Biochemist: A phenylalanine on a loop, with arginines and lysines around it, marks this site on a 4Fe-4S dicluster domain-containing protein from a Bacillota bacterium.

The target sequence is: MIKLQVKPDRCTGCRSCEVACSLVHSGGCLPKEGRLWIEPKENATAFKPHICRQCRRPRCAAACPSGALVPLPEGGARLDPEKCSGCGCCVEACPFGYLRLSSLTNTPLICDLCSDRPGGPACAETCGEKAVVVKEV

The starting nanobody, our initial reference, is: QVQLVESGGGLVQPGGSLRLSCAASGSSFTFDLMGWYRQAPGEQRESVASMDEDGWPRYADSVKGRFTISRDNAKNTVALQMNSLKPEDTAVYYCHADYYDDYYDDLYWGQGTQVTVSS

In silico complex, binder last:
Amino acid sequence: MIKLQVKPDRCTGCRSCEVACSLVHSGGCLPKEGRLWIEPKENATAFKPHICRQCRRPRCAAACPSGALVPLPEGGARLDPEKCSGCGCCVEACPFGYLRLSSLTNTPLICDLCSDRPGGPACAETCGEKAVVVKEV
Amino acid sequence: QVQLVESGGGLVQPGGSLRLSCAASGSSFTFDLMGWYRQAPGEQRESVASMDEDGWPRYADSVKGRFTISRDNAKNTVALQMNSLKPEDTAVYYCHADYYDDYYDDLYWGQGTQVTVSS
Repeated sequence: MIKLQVKPDRCTGCRSCEVACSLVHSGGCLPKEGRLWIEPKENATAFKPHICRQCRRPRCAAACPSGALVPLPEGGARLDPEKCSGCGCCVEACPFGYLRLSSLTNTPLICDLCSDRPGGPACAETCGEKAVVVKEV
Repeated sequence: QVQLVESGGGLVQPGGSLRLSCAASGSSFTFDLMGWYRQAPGEQRESVASMDEDGWPRYADSVKGRFTISRDNAKNTVALQMNSLKPEDTAVYYCHADYYDDYYDDLYWGQGTQVTVSS
């Protein structure tokens, strides 16, 4: 079982992780459609990759009225897009604010750790500074 | 047992300032999230501000620019500097702290401190 570890002190704000994530999940270089983003601190003095924490009891799934976000036993949630109404309840429910809706599909952009990708999480693979790394748990 | 104790509430005139503090005891870990909610009489409890363990803040639109959150991970404390206070900021302010591990999500609340802004 894997998780992503974020080390903000190593992040340079290059945004390669945003691009890589969007290429894997949306088929194009569309950083705003990535399932993570780089958040600058006020005055841009530091940067942090904001990536889903894969919570054991995800509040986003609990808030979903249609059951489109299904909690996983290992943590996090999986989206069934056919059930999603685009209501945004999940976005409001995330206590970290790490979830947003796609402007293309009006569904939540939720990280799945690239579970279907043979190479694993693309964000960690592309991060040369190792601000995003894969952690075995 | 984890306990959150708030302080710093009180009565202040509009345009005034208050600083709320909250200290967590009974834990040896760093909380993933610490912050403040508030509840006015007859209203729902609403998020005011929060800060993750790395120091990234999040603010409600109604307080952005007037309130500043800070935390000290070594002391397990969070503070809220409230400037330019308005009568609509009158509420009981609750400290909260969240801890997420591989097995459980733990959420803790303080007992609340009253903030009254009146002219």

How do they meet?

Structural biologist: The structures and outcomes are all computed, so what I say about binding describes predicted interface quality, untested by experiment. That phenylalanine is target Phe96, and binder Asp32, Leu33 and Tyr100 rest against it. Acidic binder residues pair with target Lys48, Arg53 and Arg59, while binder Trp56 lies across a patch including target Pro8, Glu39, Phe47 and His50.

Biochemist: What does the binder mutation Asp54Glu do in CDR2?

Structural biologist: The mutant is a far poorer predicted binder. Aspartate touches target Pro8 and forms a salt bridge with Lys48, on a strand. Glutamate keeps only the proline contact, and binder Trp56 loses its hydrogen bond to the backbone of target Glu39. Since the charge is unchanged, the extra length probably spoils the fit.

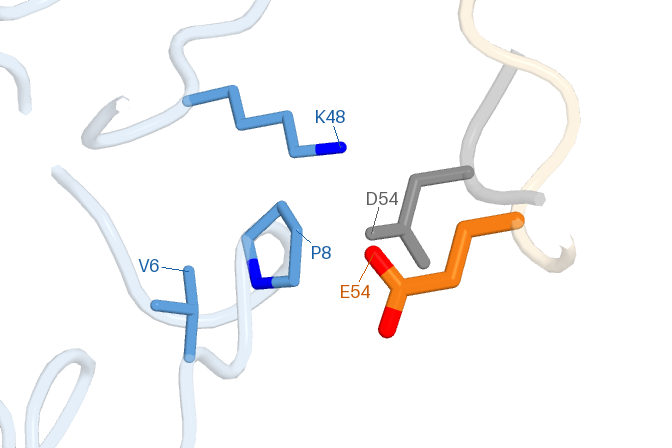
Asp54Glu is shown with the old side chain gray, the new one orange, and target Val6, Pro8 and Lys48 blue. Dashes in these pictures mark polar contacts in a single prediction; the description keeps to bonds found in a majority of the models.

Biochemist: And the same exchange in CDR3, Asp105Glu?

Structural biologist: It comes out about level in the prediction, so the reference stays. Aspartate only grazes target Arg57, whereas glutamate lies against Cys55, Arg56 and Arg57 and hydrogen-bonds to that loop's backbone. The added contacts bring no evident benefit.

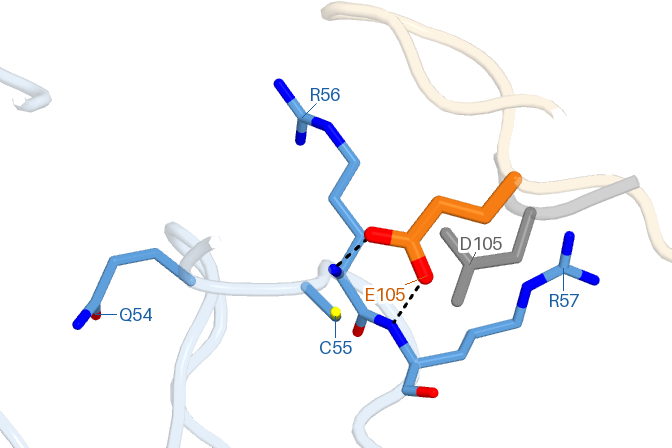
Asp105Glu is shown with target Gln54, Cys55, Arg56 and Arg57.

Biochemist: How does Asp54Thr fare?

Structural biologist: The modelled interaction gets much weaker. Threonine still touches target Pro8, but offers Lys48 a neutral hydrogen bond in place of a salt bridge. Binder Trp56 also loses its backbone bond and its contacts with target Pro8 and His50. Charge seems to matter here alongside length.

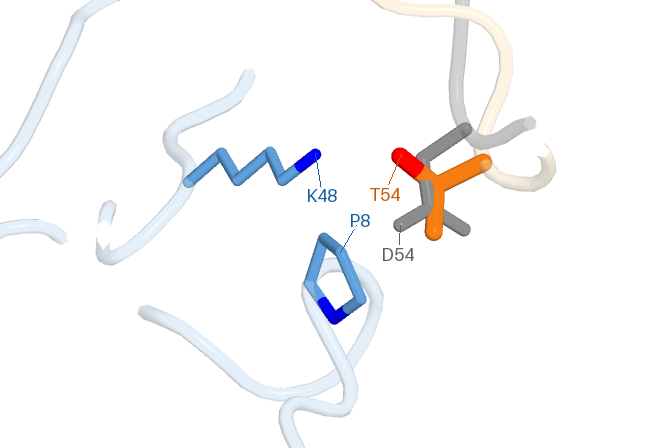
Asp54Thr is shown with target Pro8 and Lys48.

Biochemist: What about Asp52Thr, also in CDR2?

Structural biologist: It falls far behind in the prediction. Aspartate pairs with target Lys48 and hydrogen-bonds to target Tyr98. Losing that carboxylate is a plausible cause, but the mutant cannot be placed reliably, so its contacts are unknown.

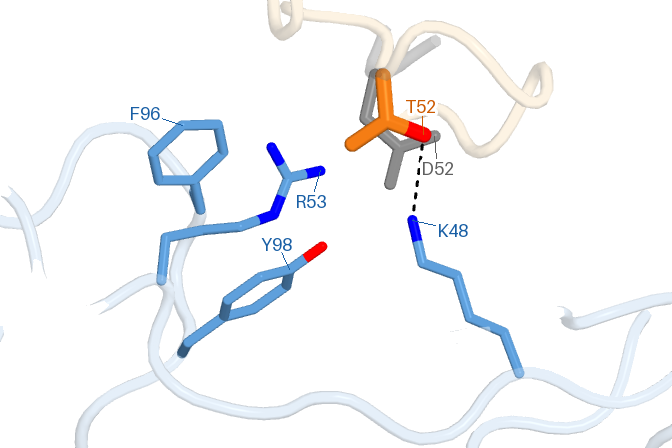
Asp52Thr is shown with target Lys48, Arg53, Phe96 and Tyr98.

Biochemist: What happens with Tyr100Phe in CDR3?

Structural biologist: Predicted binding is essentially unchanged, and tyrosine stays. Removing the hydroxyl removes a hydrogen bond to target Arg59, but the ring now leans on that arginine while still meeting Cys55 and Phe96. Binder Asp102 gains a salt bridge to target Lys135, and binder Asp52 loses its bond to target Tyr98. The hydroxyl looks dispensable.

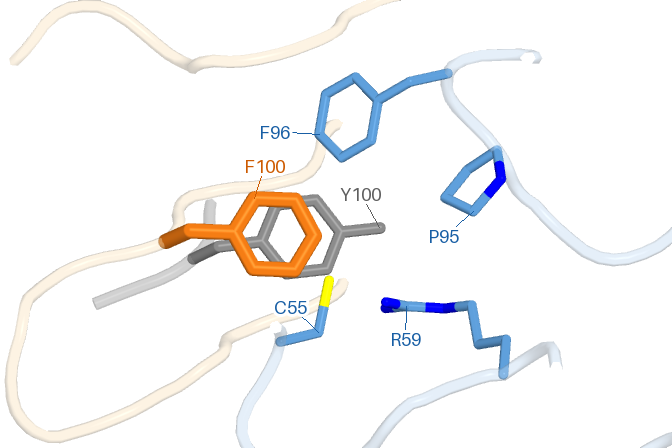
Tyr100Phe is shown with target Cys55, Arg59, Pro95 and Phe96.

Biochemist: And Glu53Arg in CDR2?

Structural biologist: This mutant is predicted to bind more weakly. The binder's glutamate forms a salt bridge with the target's Arg53, while its replacement finds no stable partner. A positive side chain is probably unwelcome opposite another.

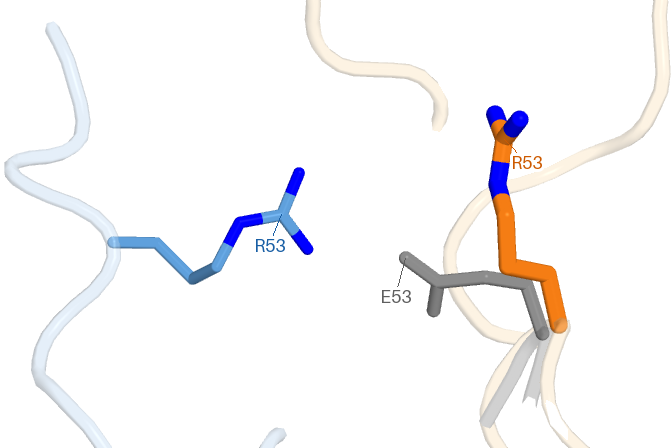
Binder Glu53Arg is shown with target Arg53.

Biochemist: Where does Asp52Tyr land?

Structural biologist: It underperforms badly in silico, with no trustworthy binding arrangement to inspect. Like threonine, tyrosine lacks the charge that pairs with target Lys48, and its bulk may add to the difficulty.

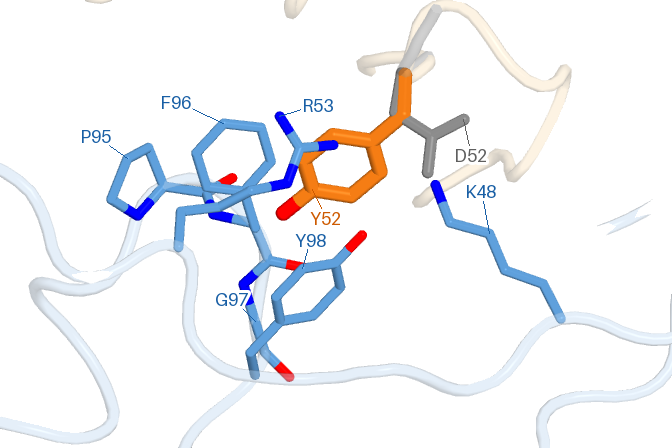
Asp52Tyr is laid onto the earlier design's pose, with target Lys48, Arg53, Pro95, Phe96, Gly97 and Tyr98.

Biochemist: What does Asp105Met do?

Structural biologist: It makes a poorer predicted binder. Where aspartate brushes target Arg57, methionine settles against Cys55 and Phe96. Binder Tyr100 meanwhile loses its contact with target Phe96 and its bond to Arg59, suggesting that the hydrophobic newcomer competes for the same surface.

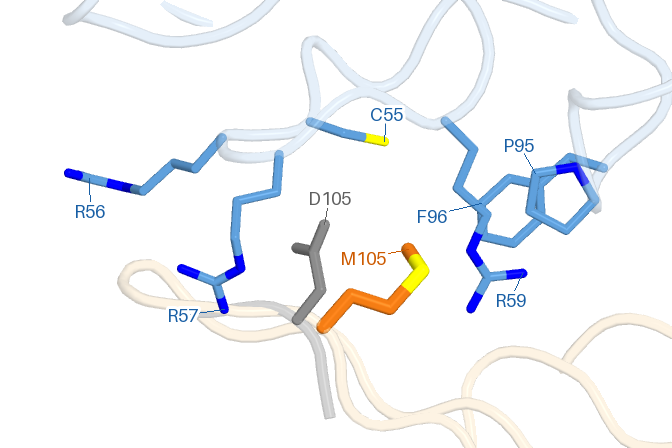
Asp105Met is shown with target Cys55, Arg56, Arg57, Arg59, Pro95 and Phe96.

Biochemist: And Tyr103Met, nearby in CDR3?

Structural biologist: The modelled interaction stays about the same, and the mutation is not kept. Either side chain merely skims target Arg56, so there is apparently little to gain or lose.

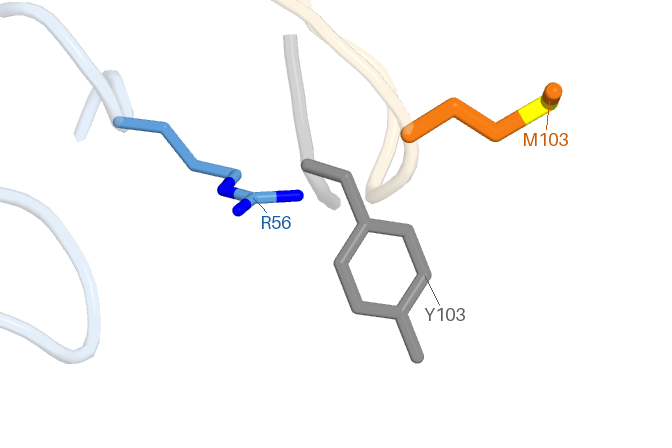
Tyr103Met is shown with target Arg56.

Biochemist: What about Asp32Ser in CDR1 together with Leu107Glu in CDR3?

Structural biologist: The pair outperforms the reference in silico and takes its place. Serine gives up aspartate's salt bridge to target Arg53 but stays against Phe96. Leucine hardly reaches target Arg59, whereas glutamate forms a salt bridge with it, a natural match for this basic loop. Binder Asp102 also engages target Lys135 and Val137. Because the mutations arrive together, neither can be credited alone.

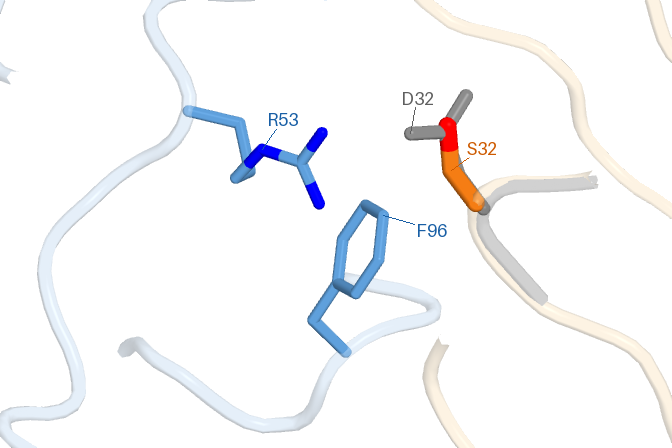
Asp32Ser is shown with target Arg53 and Phe96.

Biochemist: From there, how do Ser32Tyr and Tyr100Arg fare together?

Structural biologist: They come out far behind in the prediction. In the reference, binder Ser32 touches target Phe96 and binder Tyr100 touches target Cys55, but the mutant has no dependable placement. Crowding by the new ring or repulsion of the new arginine could contribute, and the effects cannot be separated.

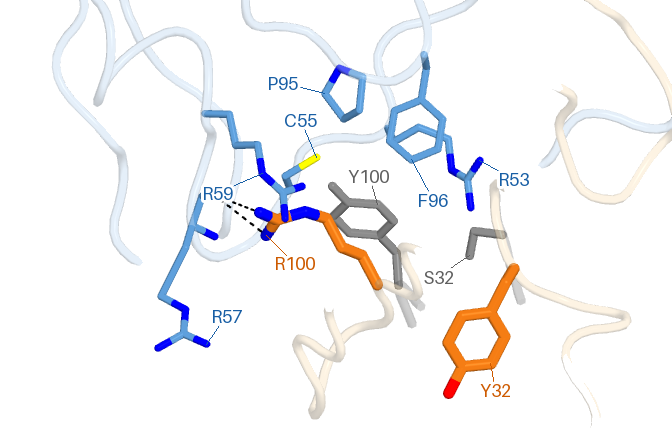
Ser32Tyr and Tyr100Arg are shown with target Arg53, Cys55, Arg57, Arg59, Pro95 and Phe96.

Biochemist: What follows from Leu33Phe in CDR1?

Structural biologist: The mutant is predicted to bind much more weakly. Both side chains sit against target Pro95 and Phe96, while binder Asp105 trades a bond to the backbone of target Arg56 for a salt bridge with Arg59. These contacts do not explain so large a drop, though leucine's shape may simply fit better.

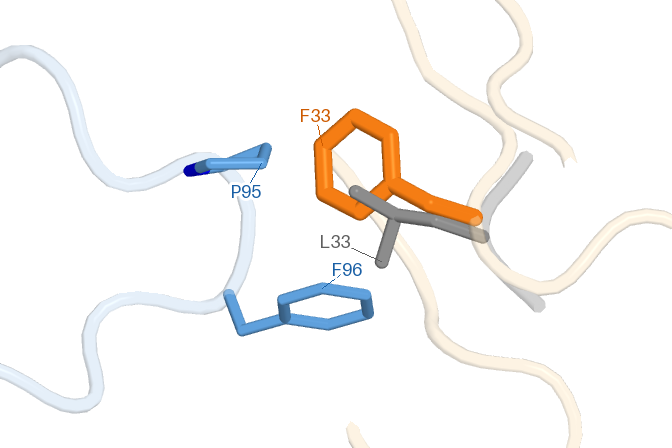
Leu33Phe is shown with target Pro95 and Phe96.

Biochemist: And Ser32Ala?

Structural biologist: The modelled interaction gets far weaker. Serine rests on target Phe96, but alanine makes no lasting contact. CDR2 changes too, with binder Gly55 and Trp56 losing hydrogen bonds to target Lys41 and Glu39, respectively. Despite new bonds to target Arg53 from elsewhere, the binder may need a small polar group here to seat well.

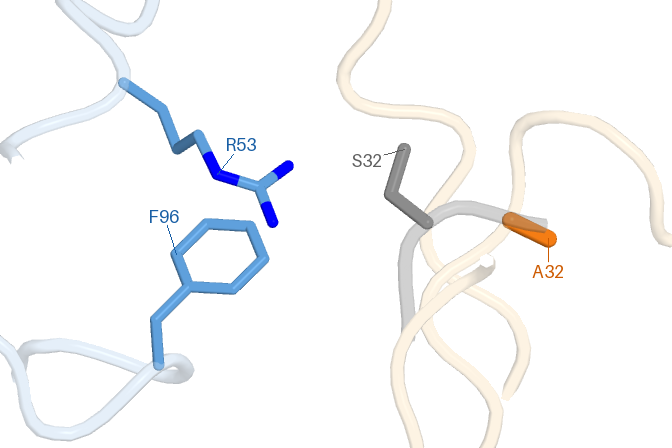
Ser32Ala is shown with target Arg53 and Phe96.

Biochemist: How does Tyr100Gln compare?

Structural biologist: It is a better predicted binder and becomes the reference. Tyrosine's contact with target Cys55 gives way to glutamine touching Phe96 and hydrogen-bonding to Arg53. Binder Ser32 now bonds to that arginine as well. A slim amide that accepts hydrogen bonds seems well suited beside an arginine and an aromatic ring.

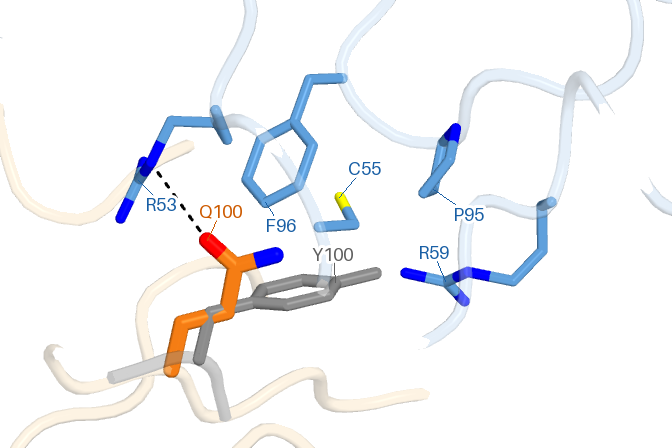
Tyr100Gln is shown with target Arg53, Cys55, Arg59, Pro95 and Phe96.

Biochemist: What about Asp98Val in CDR3?

Structural biologist: It comes out ahead in the prediction and is carried forward. Aspartate pairs with target Arg59 and touches Phe96, while valine scarcely meets either. Binder Asp105 picks up a salt bridge to that arginine, although binder Asp106 loses its own to target Arg57. The contacts alone do not explain the gain. Perhaps, with binder Glu107 already serving target Arg59, the old carboxylate costs more to strip of water than it repays.

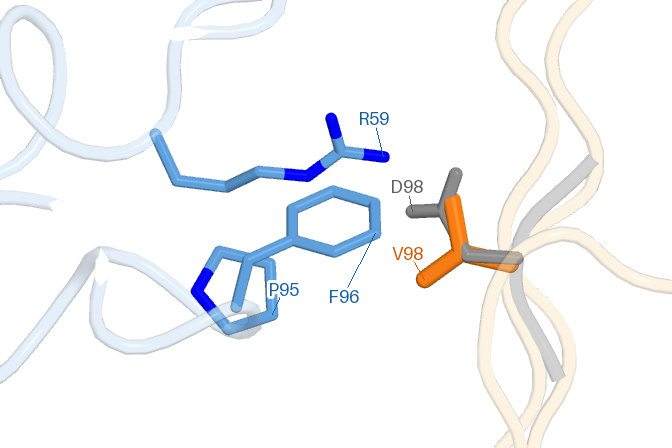
Asp98Val is shown with target Arg59, Pro95 and Phe96.

Biochemist: What does Asp52Leu do to this reference?

Structural biologist: The mutant underperforms in silico. Leucine reaches target Phe96 but cannot reproduce aspartate's bonds to Lys48 and Tyr98, and binder Asp54 loses its close fit against target Pro8 and Lys48. As with threonine and tyrosine, the missing carboxylate is the likely problem.

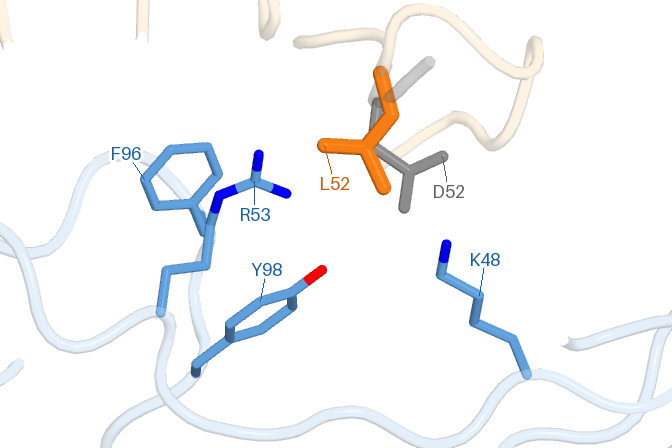
Asp52Leu is shown with target Lys48, Arg53, Phe96 and Tyr98.

Biochemist: And Gln100Tyr, now that binder Val98 is present?

Structural biologist: The modelled interaction gets weaker, so glutamine stays. Tyrosine hydrogen-bonds to target Lys3 and the backbone of Arg53 and Gln54, and lies against Arg53 and Cys55. However, it lacks glutamine's contact with target Phe96, which binder Arg58 also loses. Covering that ring may matter more than adding bonds elsewhere.

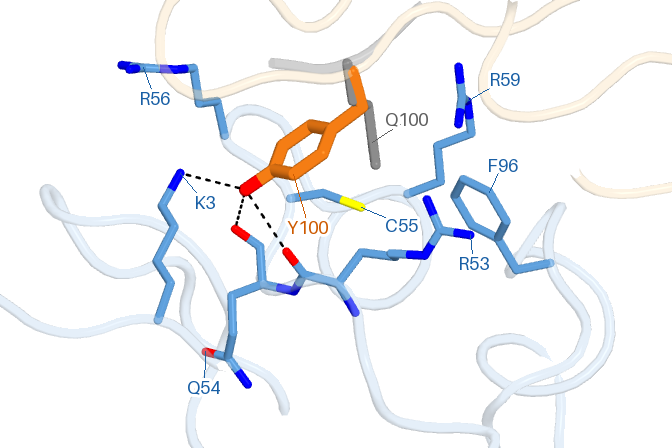
Gln100Tyr is shown with target Lys3, Arg53, Gln54, Cys55, Arg56, Arg59 and Phe96.

Biochemist: How does Asp54Lys turn out?

Structural biologist: It is predicted to bind more weakly. Aspartate's contacts with target Pro8 and Lys48 disappear, and the new lysine holds on to nothing, plausibly because it faces a like charge. Binder Trp56 again loses its bond to the backbone of target Glu39, as with glutamate and threonine here.

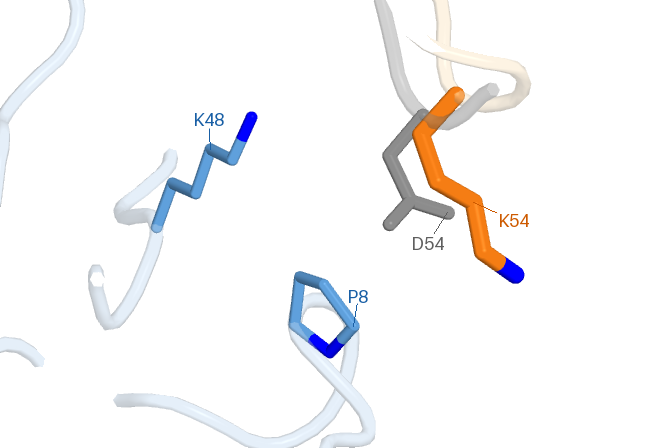
Asp54Lys is shown with target Pro8 and Lys48.

Biochemist: Which design is best overall?

Structural biologist: The one carrying Asp32Ser, Asp98Val, Tyr100Gln and Leu107Glu. It is predicted to bind far more tightly than the starting nanobody, with a confidently modelled interface.

Its sequence is: QVQLVESGGGLVQPGGSLRLSCAASGSSFTFSLMGWYRQAPGEQRESVASMDEDGWPRYADSVKGRFTISRDNAKNTVALQMNSLKPEDTAVYYCHAVYQDDYYDDEYWGQGTQVTVSS

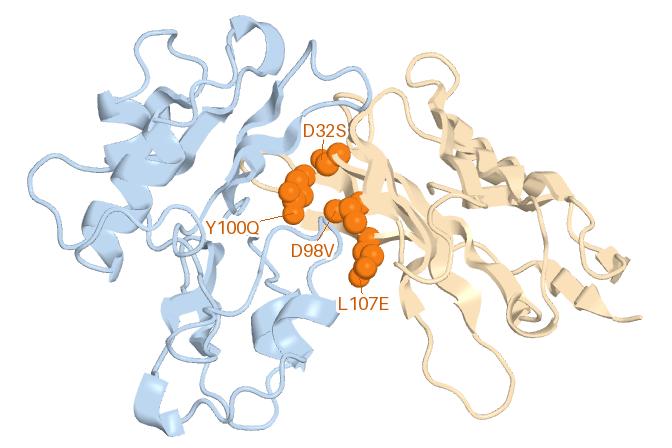
The whole final complex is shown with the target pale blue, the binder pale orange, and side chains that differ from the start as orange spheres.

Biochemist: So what does this target want from a binder?

Structural biologist: The predictions favor well-placed acids around a snugly covered target Phe96. In CDR2, that means aspartates at 52 and 54 for target Lys48, and glutamate at 53 for target Arg53. Binder Trp56 supplies a broad aromatic contact, though no mutant tests it directly. Against target Phe96, the preferred binder residues are leucine at 33, a small polar serine at 32 and glutamine at 100, with the latter two also bonding to target Arg53. In CDR3, Asp102 pairs with target Lys135, and binder Asp105 and Glu107 pair with target Arg59. In that setting, position 98 does better with valine than with another aspartate.

The predictions argue against positive charges at binder positions 53 and 54, neutral replacements at 52 or 54, and even a longer acid at 54. They also disfavor phenylalanine at 33, alanine at 32 and methionine at 105. Side chains that match the site in charge and shape tend to fare better in the models than those that merely add contacts.